# Side-chain replacements in a minibinder against Afa E-2

The starting design was a helical minibinder of 91 residues, modelled with its fourth helix lying across strands and loops of the Afa E-2 protein from Escherichia coli.

Target sequence: MKNKTLMTMILCGTFVGTTHAAVDKHATGTYTLNVTEECAVHLTDNTESLRKTDLTEGKLLAGVGLSATGCANSKVAFSADAGNLKGTNILLKGADKTSFIPVYWETATAAGDDSHNWTATTEGIHRNSNGPWEGTIRLRVIGDQTSAKAQAYTLVLNGGTWIE

Starting binder sequence: SLDIEALLGEGSPLYNYIKKLKKKYKDDEEFKAELKAKLKELKEEMKKQKAGSDDEEEDENKIINLMNFVRSSIYKFAERLKEKKKKQQQQ

Modelled complex:
């Protein structure tokens, strides 16, 4: 009896007597690992404000930023959403859903004229070579649009890779 | 002279813009020579790029690519000319 009691107290003392080193939790943080495709494409939204009198023939618009990383075996591609396409035209869609501004792809980079390195299609453009790319995809107005109704006009864009 | 306007379609926005440029600079022999050379260059490029398949979608993509090439070439030419004349006036 006494030996069992002493042995029990020793075992309990061992658990309690070994009061442990531990992390005293004061804060919580989160690690997030994002796993992407080999060709990771990011589009940066952009808003440009112009007076309608600025929308003269071929006016160059600010456009959107594109960043494609990796892409060693892929051609970066960029397209307008189907809702912004009509035949061979790309249409900026007015907030009233009935007014449109026709535009086309101007593919100059921020550093210079890159137009020869892109191929245009009915819906978008793609790089002529594999590899990463970063720059600004710009648009130009088709025709004189100085009579456009003053409102917001939007274009939904998709970025990715060219499928041959 | 080169008839790139016929290739674009009479009455198109770009056709009308080229006509406006010709009228604006009608007495500028340097401009007329530069525009003539640019239109000749574009005509030769359009001939090269018109070779293609019978695929209807591929043909449409070639047309769009040619149109965008011609549009940007003309608009950039007009911008460079405007900058050149502004620079000449500042000398």
């Amino acid at each position: 009896m006494k030996n069992k009691t002493l042995m029990t107290m020793i075992l309990c003392g061992t658990f309690v007597g070994t009061t442990h080193a531990a992390v005293d939790k004061h804060a919580t943080g989160t690690y997030t690992l994002n796993v992407t495709e080999e060709c990771a494409v990011h589009l940066t939204d952009n808003t440009e404000s112009l007076r309608k009198t600025d929308l003269t023939e071929g006016k160059l618009l600010a456009g959107v930023g594109l960043s494609a990383t990796g892409c060693a075996n892929s051609k970066v591609a960029f397209s307008a959403d189907a809702g912004n396409l009509k035949g061979t035209n790309i249409l900026l869609k007015g907030a009233d859903k009935t007014s449109f501004i026709p535009v086309y792809w101007e593919t100059a980079t921020a550093a210079g004229d890159d137009s020869h390195n892109w191929t245009a299609t009915t819906e978008g453009i793609h790089r002529n070579s594999n590899g990463p790319w970063e720059g600004t995809i710009r648009l130009r107005v088709i025709g004189d649009q100085t009579s456009a109704k003053a409102q917001a006009y939007t274009l939904v864009l998709n970025g990715g890779t060219w499928i041959e | 002279s080169l008839d790139i306007e016929a290739l674009l379609g009479e009455g198109s926005p770009l056709y009308n813009y080229i006509k406006k440029l010709k009228k604006k600079y009608k007495d500028d022999e340097e401009f007329k020579a530069e525009l003539k050379a640019k239109l000749k260059e574009l005509k030769e490029e359009m001939k090269k790029q018109k070779a293609g398949s019978d695929d209807e979608e591929e043909d449409e993509n070639k047309i769009i690519n040619l149109m965008n090439f011609v549009r940007s070439s003309i608009y950039k030419f007009a911008e460079r000319l405007k900058e050149k004349k502004k620079k000449q006036q500042q000398q």

At one end of that helix, binder residues E60, N61, I64 and N65 met the target's T88 and its A120 to T122 stretch. In the middle, binder N68, R71 and S72 gathered around target Y104. Farther along, binder Y75 reached target E57, while binder K76 and E79 formed salt bridges. The second helix added P13, against target I142 and G143, and Y17, against target E57.

Nothing was measured in the lab: structures and outcomes alike came from computed predictions of the interface. Each round was compared with the baseline, the best design up to that point.

## Round 1: R71L

With R71L, in the middle of the fourth helix, the design scored far below the baseline. The arginine had lain against target Y104 and I142, and the leucine variant could not be placed on the target with confidence. Leucine might seem a natural partner for those residues, but it probably lacked the reach or the charged tip that arginine supplied.

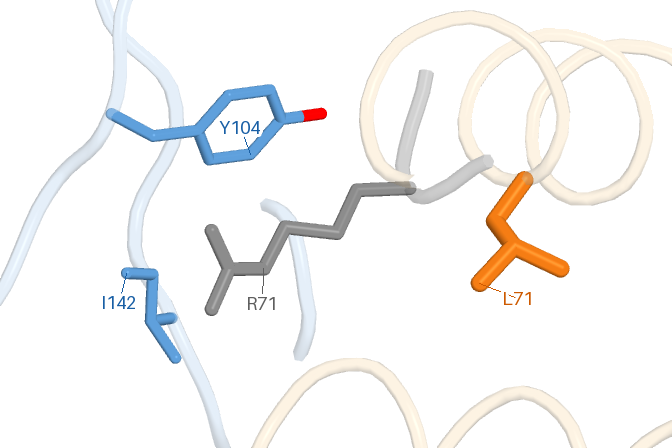
R71L overlaid on the earlier pose, with the old side chain in gray, the new one in orange and target Y104 and I142 in blue. Only one of the repeated predictions is pictured each time, with dashes for its possible hydrogen bonds; the text counts only contacts that most of the models share.

## Round 2: K76A

The modelled interface deteriorated sharply with K76A. The lysine had formed salt bridges with target E106 and D113, which alanine's methyl group cannot do. No reliable pose emerged, suggesting that a positive charge facing this acidic patch helped hold the helix in place.

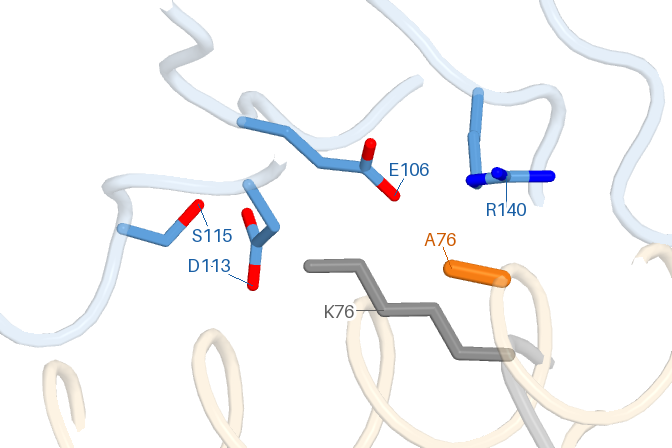
K76A with target E106, D113, S115 and R140.

## Round 3: N61Q

N61Q came out far behind in the prediction. The asparagine had rested on target T121 and hydrogen-bonded to the backbone of T122. Glutamine carries the same amide one carbon farther out, perhaps too far for such a close fit, though the variant's pose was too uncertain to check this.

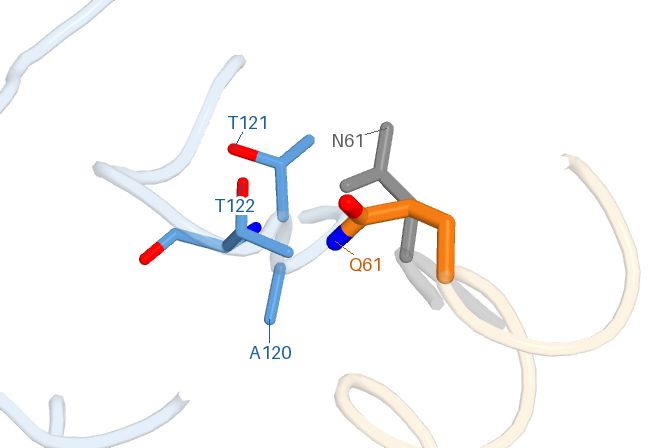
N61Q overlaid on the earlier pose, beside target A120, T121 and T122.

## Round 4: E60F

The predicted effect of E60F was strongly negative. The glutamate had sat against target T88 and T122 at one end of the interface, and with phenylalanine there was no dependable docking. A rigid, nonpolar ring may have suited these small polar residues less well than a flexible, charged chain.

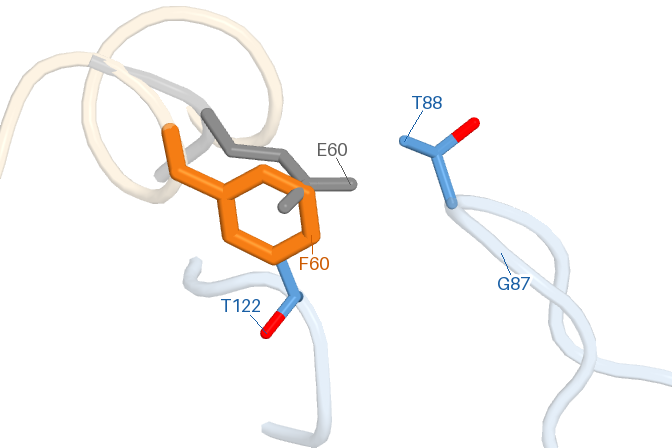
E60F overlaid on the earlier pose, near target G87, T88 and T122.

## Round 5: L14I

L14I, in the second helix, left the prediction essentially unchanged. Leucine had only grazed target E57, and isoleucine did the same, as might be expected of a side chain of equal size and similar character. The baseline kept its leucine.

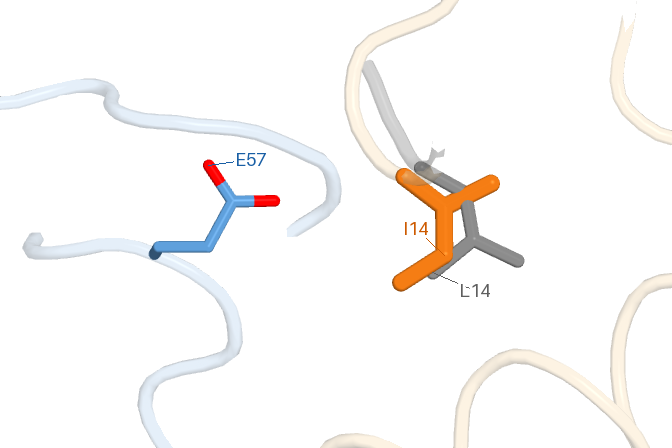
L14I beside target E57.

## Round 6: E79D

The E79D variant was predicted to bind more weakly. Aspartate preserved the salt bridge that glutamate had made with target R140. Elsewhere, however, binder E60 left target T88, and binder S72 lost a hydrogen bond to target Y104. Keeping the ion pair with a shorter side chain may have shifted the helix a little. The starting design remained the baseline.

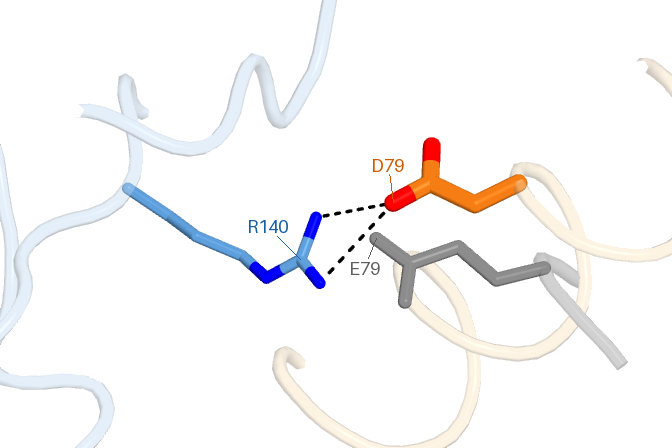
E79D with target R140.

## Round 7: R71N

Shortening the side chain at binder position 71 with R71N put the design far behind in the prediction. Where arginine had covered target Y104 and I142, asparagine gave no trustworthy pose. Since both a nonpolar and a polar substitute had now fared badly, the likely requirement was length, positive charge or both.

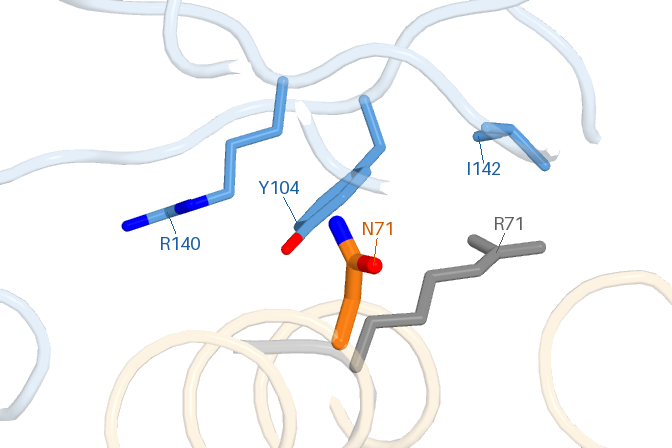
R71N overlaid on the earlier pose, with target Y104, R140 and I142.

## Round 8: Y75H

Y75H improved the modelled interface. The tyrosine had hydrogen-bonded to target E57 and packed against E57, G58, Y104 and R140. Histidine kept the hydrogen bond and that packing, except against Y104.

The rest of the helix also adjusted. Binder N65 and N68 gained contact with target T119 and A120, respectively, and binder S72 traded its hydrogen bonds to target Y104 for one to the backbone of T107. Binder R71 let go of target I142. The smaller ring plausibly allowed the helix to settle differently while still satisfying E57. This variant became the baseline.

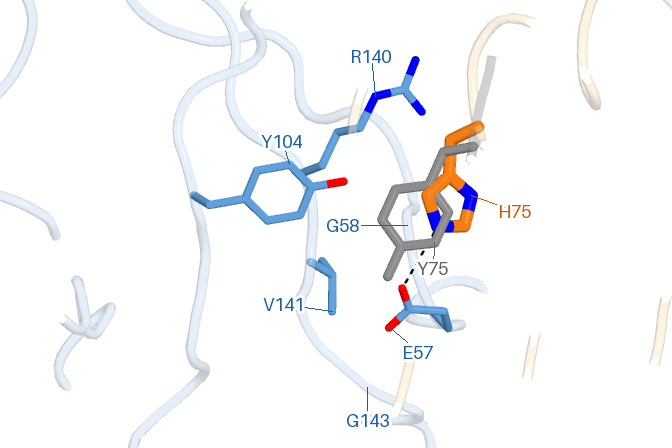
Y75H with target residues including E57, G58, Y104 and R140.

## Round 9: K76R and E79D

Made together, K76R and E79D scored above the baseline. Lysine had formed salt bridges with target E106 and D113 and leaned on E106 and A108; arginine retained the D113 bridge and the A108 contact. Aspartate, like glutamate, paired with target R140. Nearby, binder R71 gained a backbone hydrogen bond to target Y104 and binder H75 packed against that tyrosine, while binder S72 lost its contacts with target T107 and A108.

Both charges were conserved, so the gain probably lay in geometry. E79D alone had been unfavorable, but that was before Y75H, and K76R was never tried alone, so neither could be given the credit. Both were carried forward.

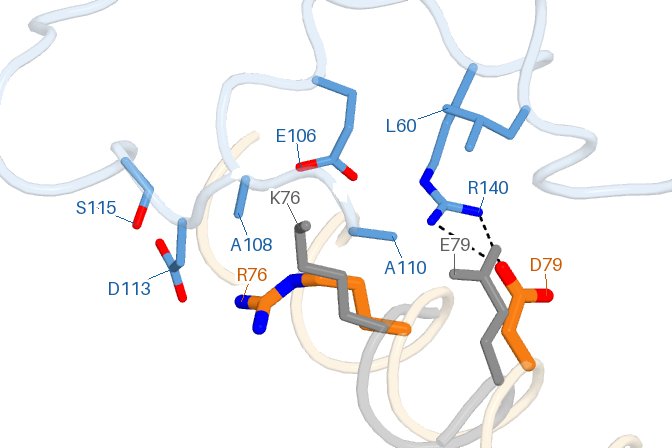
K76R and E79D with target residues including E106, A108, D113 and R140.

## Round 10: R76E

Reversing the charge with R76E had a negative predicted effect. Glutamate still touched target A108 and added T109, but arginine's salt bridge to D113 was gone. Binder H75 also came away from target Y104, although binder L2 gained contact with target T88. An acid facing target E106 and D113 was presumably repelled, consistent with the preference for positive charge suggested by K76A.

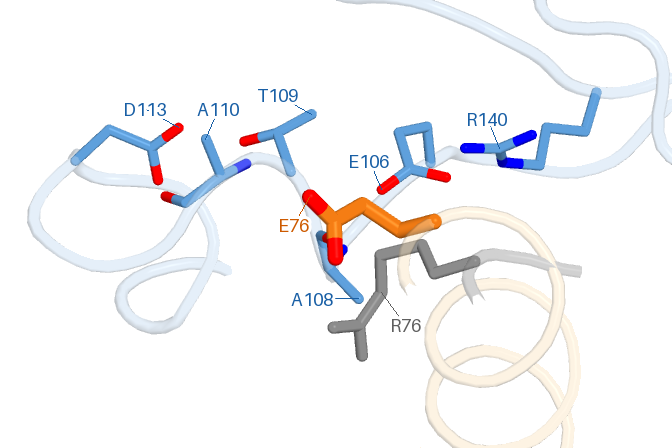
R76E with target residues including E106, A108, T109 and D113.

## Round 11: N61L and I64H

The combination of N61L and I64H was predicted to bind more weakly than the baseline. Leucine gave up asparagine's packing on target T121 and its hydrogen bond to the T122 backbone, and only brushed T88 and T122. Isoleucine had spanned target T88, T121 and T122, whereas histidine engaged just T88, though with a hydrogen bond.

Binder E60 also lost target T122, and binder N65 lost its bond to the backbone of target A120, while binder S72 gained packing on target Y104. The threonine end of the interface seemed to have loosened, but the two replacements could not be judged separately.

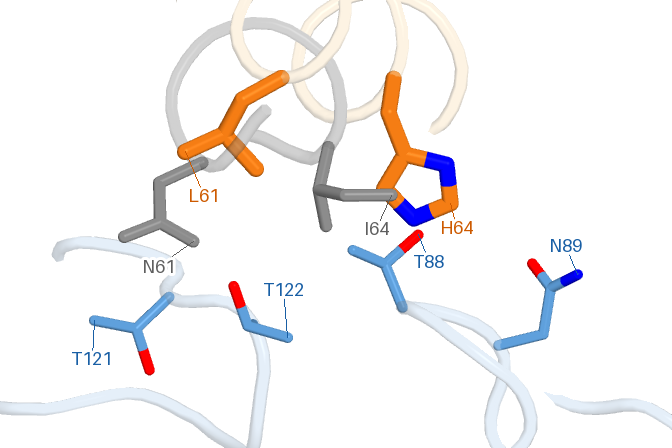
N61L and I64H with target T88, N89, T121 and T122.

## Round 12: H75F

H75F scored far below the baseline and left the binder's placement uncertain. In the baseline, histidine hydrogen-bonded to target E57 and Y104 and packed against those residues, G58 and R140. Phenylalanine offers a ring without a polar group. Tyrosine and histidine had both bonded to E57, so that ability was probably what the position required.

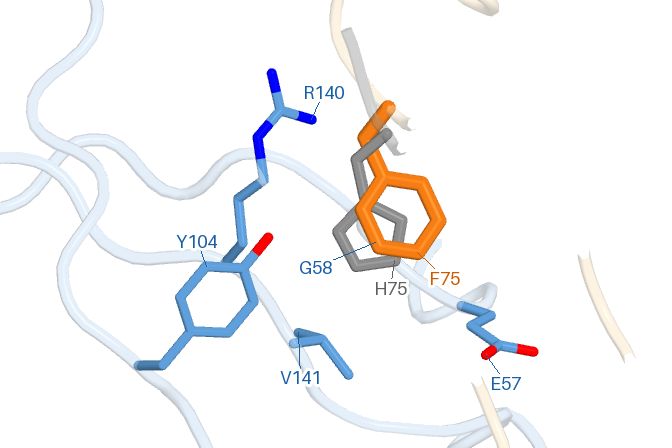
H75F with target E57, G58, Y104, R140 and V141.

## Round 13: Y17N

In the second helix, Y17N caused a large deterioration of the modelled interface. The tyrosine had packed against target E57, and the asparagine variant found no convincing pose. The large ring may have shielded E57 or supported the binder's own fold in a way that a small amide could not.

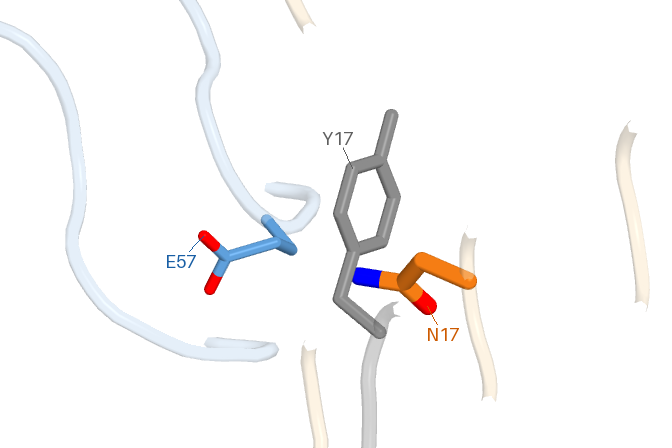
Y17N beside target E57.

## Round 14: E5Q

E5Q, which removed a negative charge from the first helix, came out ahead in the prediction. Neither glutamate nor glutamine made a lasting contact with the target. Binder L2 came to rest on target T88 and binder P13 lost target I142, but these shifts did not clearly explain the gain. The replacement joined the baseline.

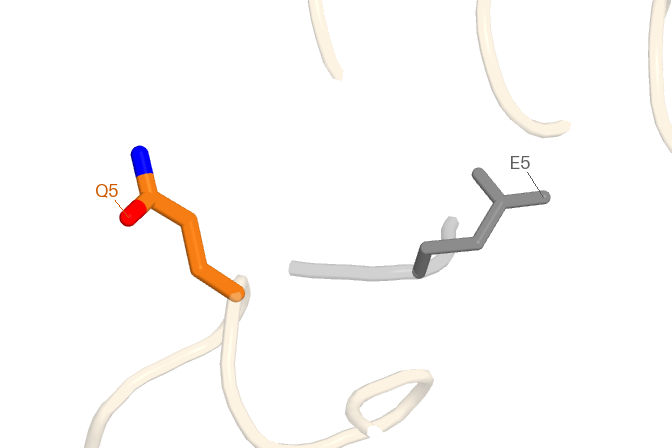
E5Q, with the earlier binder overlaid on the new pose and no target residue close enough to draw.

## Round 15: L14F

The predicted effect of L14F was negative and large. Phenylalanine, like leucine, only skimmed target E57, so the contacts offered no explanation. Given that isoleucine had been tolerated, the bulkier ring may have disturbed packing within the binder.

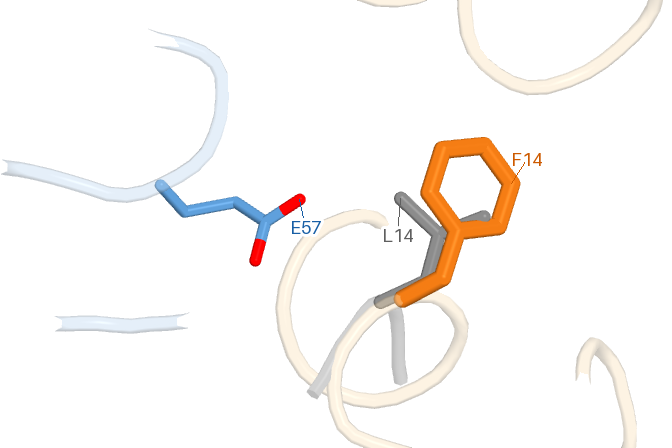
L14F beside target E57.

## Round 16: N68E

With N68E, the design was predicted to bind much more weakly. Glutamate packed on target Y104 just as asparagine had, so a lost contact was not the evident cause. The added length, or a negative charge in the middle of the interface with no new partner to balance it, may have been costly.

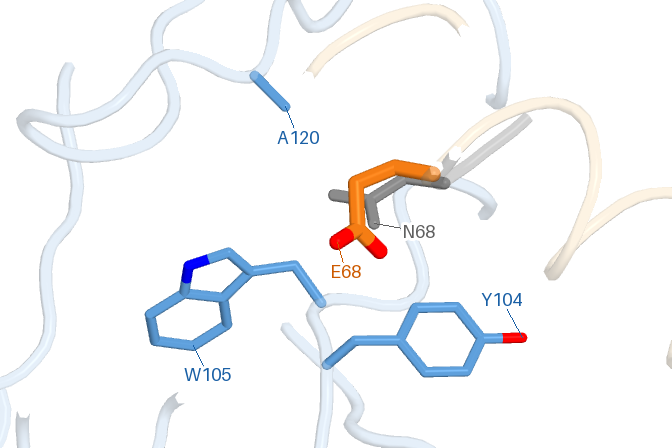
N68E with target Y104, W105 and A120.

## Round 17: N61F

N61F came out behind in the prediction. In this baseline, asparagine packed on target T121, and phenylalanine did likewise, leaving the decline unexplained by contacts. Together with the glutamine and leucine variants, it suggested that this spot preferred a compact polar side chain.

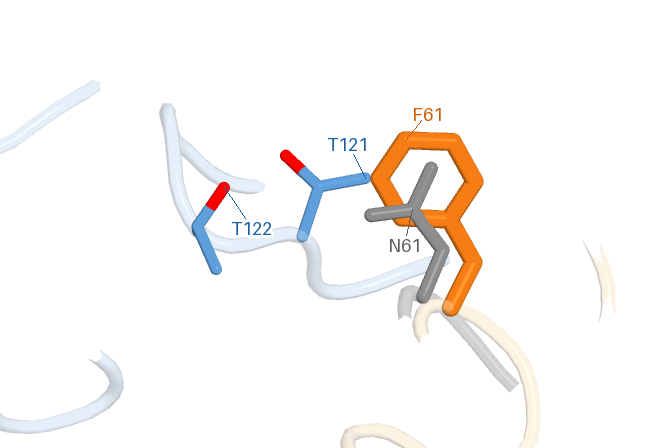
N61F with target T121 and T122.

## The final design

The best design was the one from round 14, carrying E5Q, Y75H, K76R and E79D. It scored far above the starting design, and its interface was predicted with confidence.

Final binder sequence: SLDIQALLGEGSPLYNYIKKLKKKYKDDEEFKAELKAKLKELKEEMKKQKAGSDDEEEDENKIINLMNFVRSSIHRFADRLKEKKKKQQQQ

The fourth helix still supplied most of the interface. Outside it, binder L2 touched target T88, binder P13 and Y17 rested on target G143 and E57, respectively, and binder K20 formed a salt bridge with target D144.

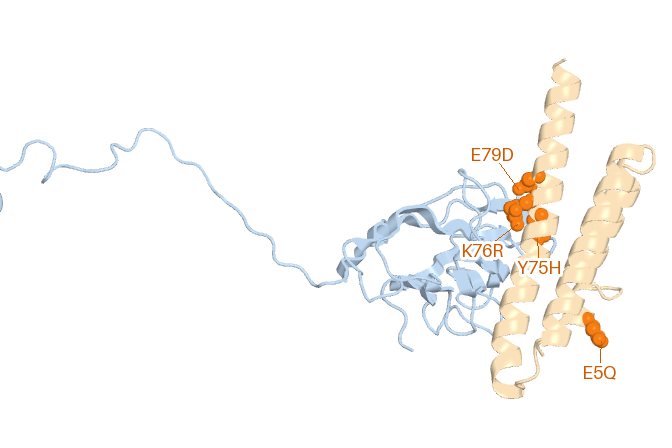
The final complex, with the target in pale blue, the binder in pale orange and the side chains that differ from the start as orange spheres.

## What this target wants from a binder

The predictions favored a helix running from the target's threonine cluster, across Y104, to its charged residues. At binder position 75 they favored a ring able to hydrogen-bond to target E57, with histidine ahead of tyrosine. Position 76 did best with a positive charge facing target D113 and E106, and position 79 paired an acid with target R140, aspartate being favored only in the design that also had H75 and R76.

Around target Y104, the preferred binder residues were the long, basic R71 and the small, neutral N68. At the threonine end, the predictions favored keeping binder E60 and the compact N61, with I64 packed alongside, although I64 was never tested alone. In the second helix they favored Y17 and an aliphatic side chain at 14. Glutamine at 5 helped without touching the target.

The predictions argued against phenylalanine at binder positions 14, 60, 61 and 75, shorter uncharged side chains at 17, 71 and 76, a longer amide at 61, and acids at 68 and 76. The gains at the interface came from changing a side chain's size while preserving its charge or its ability to hydrogen-bond.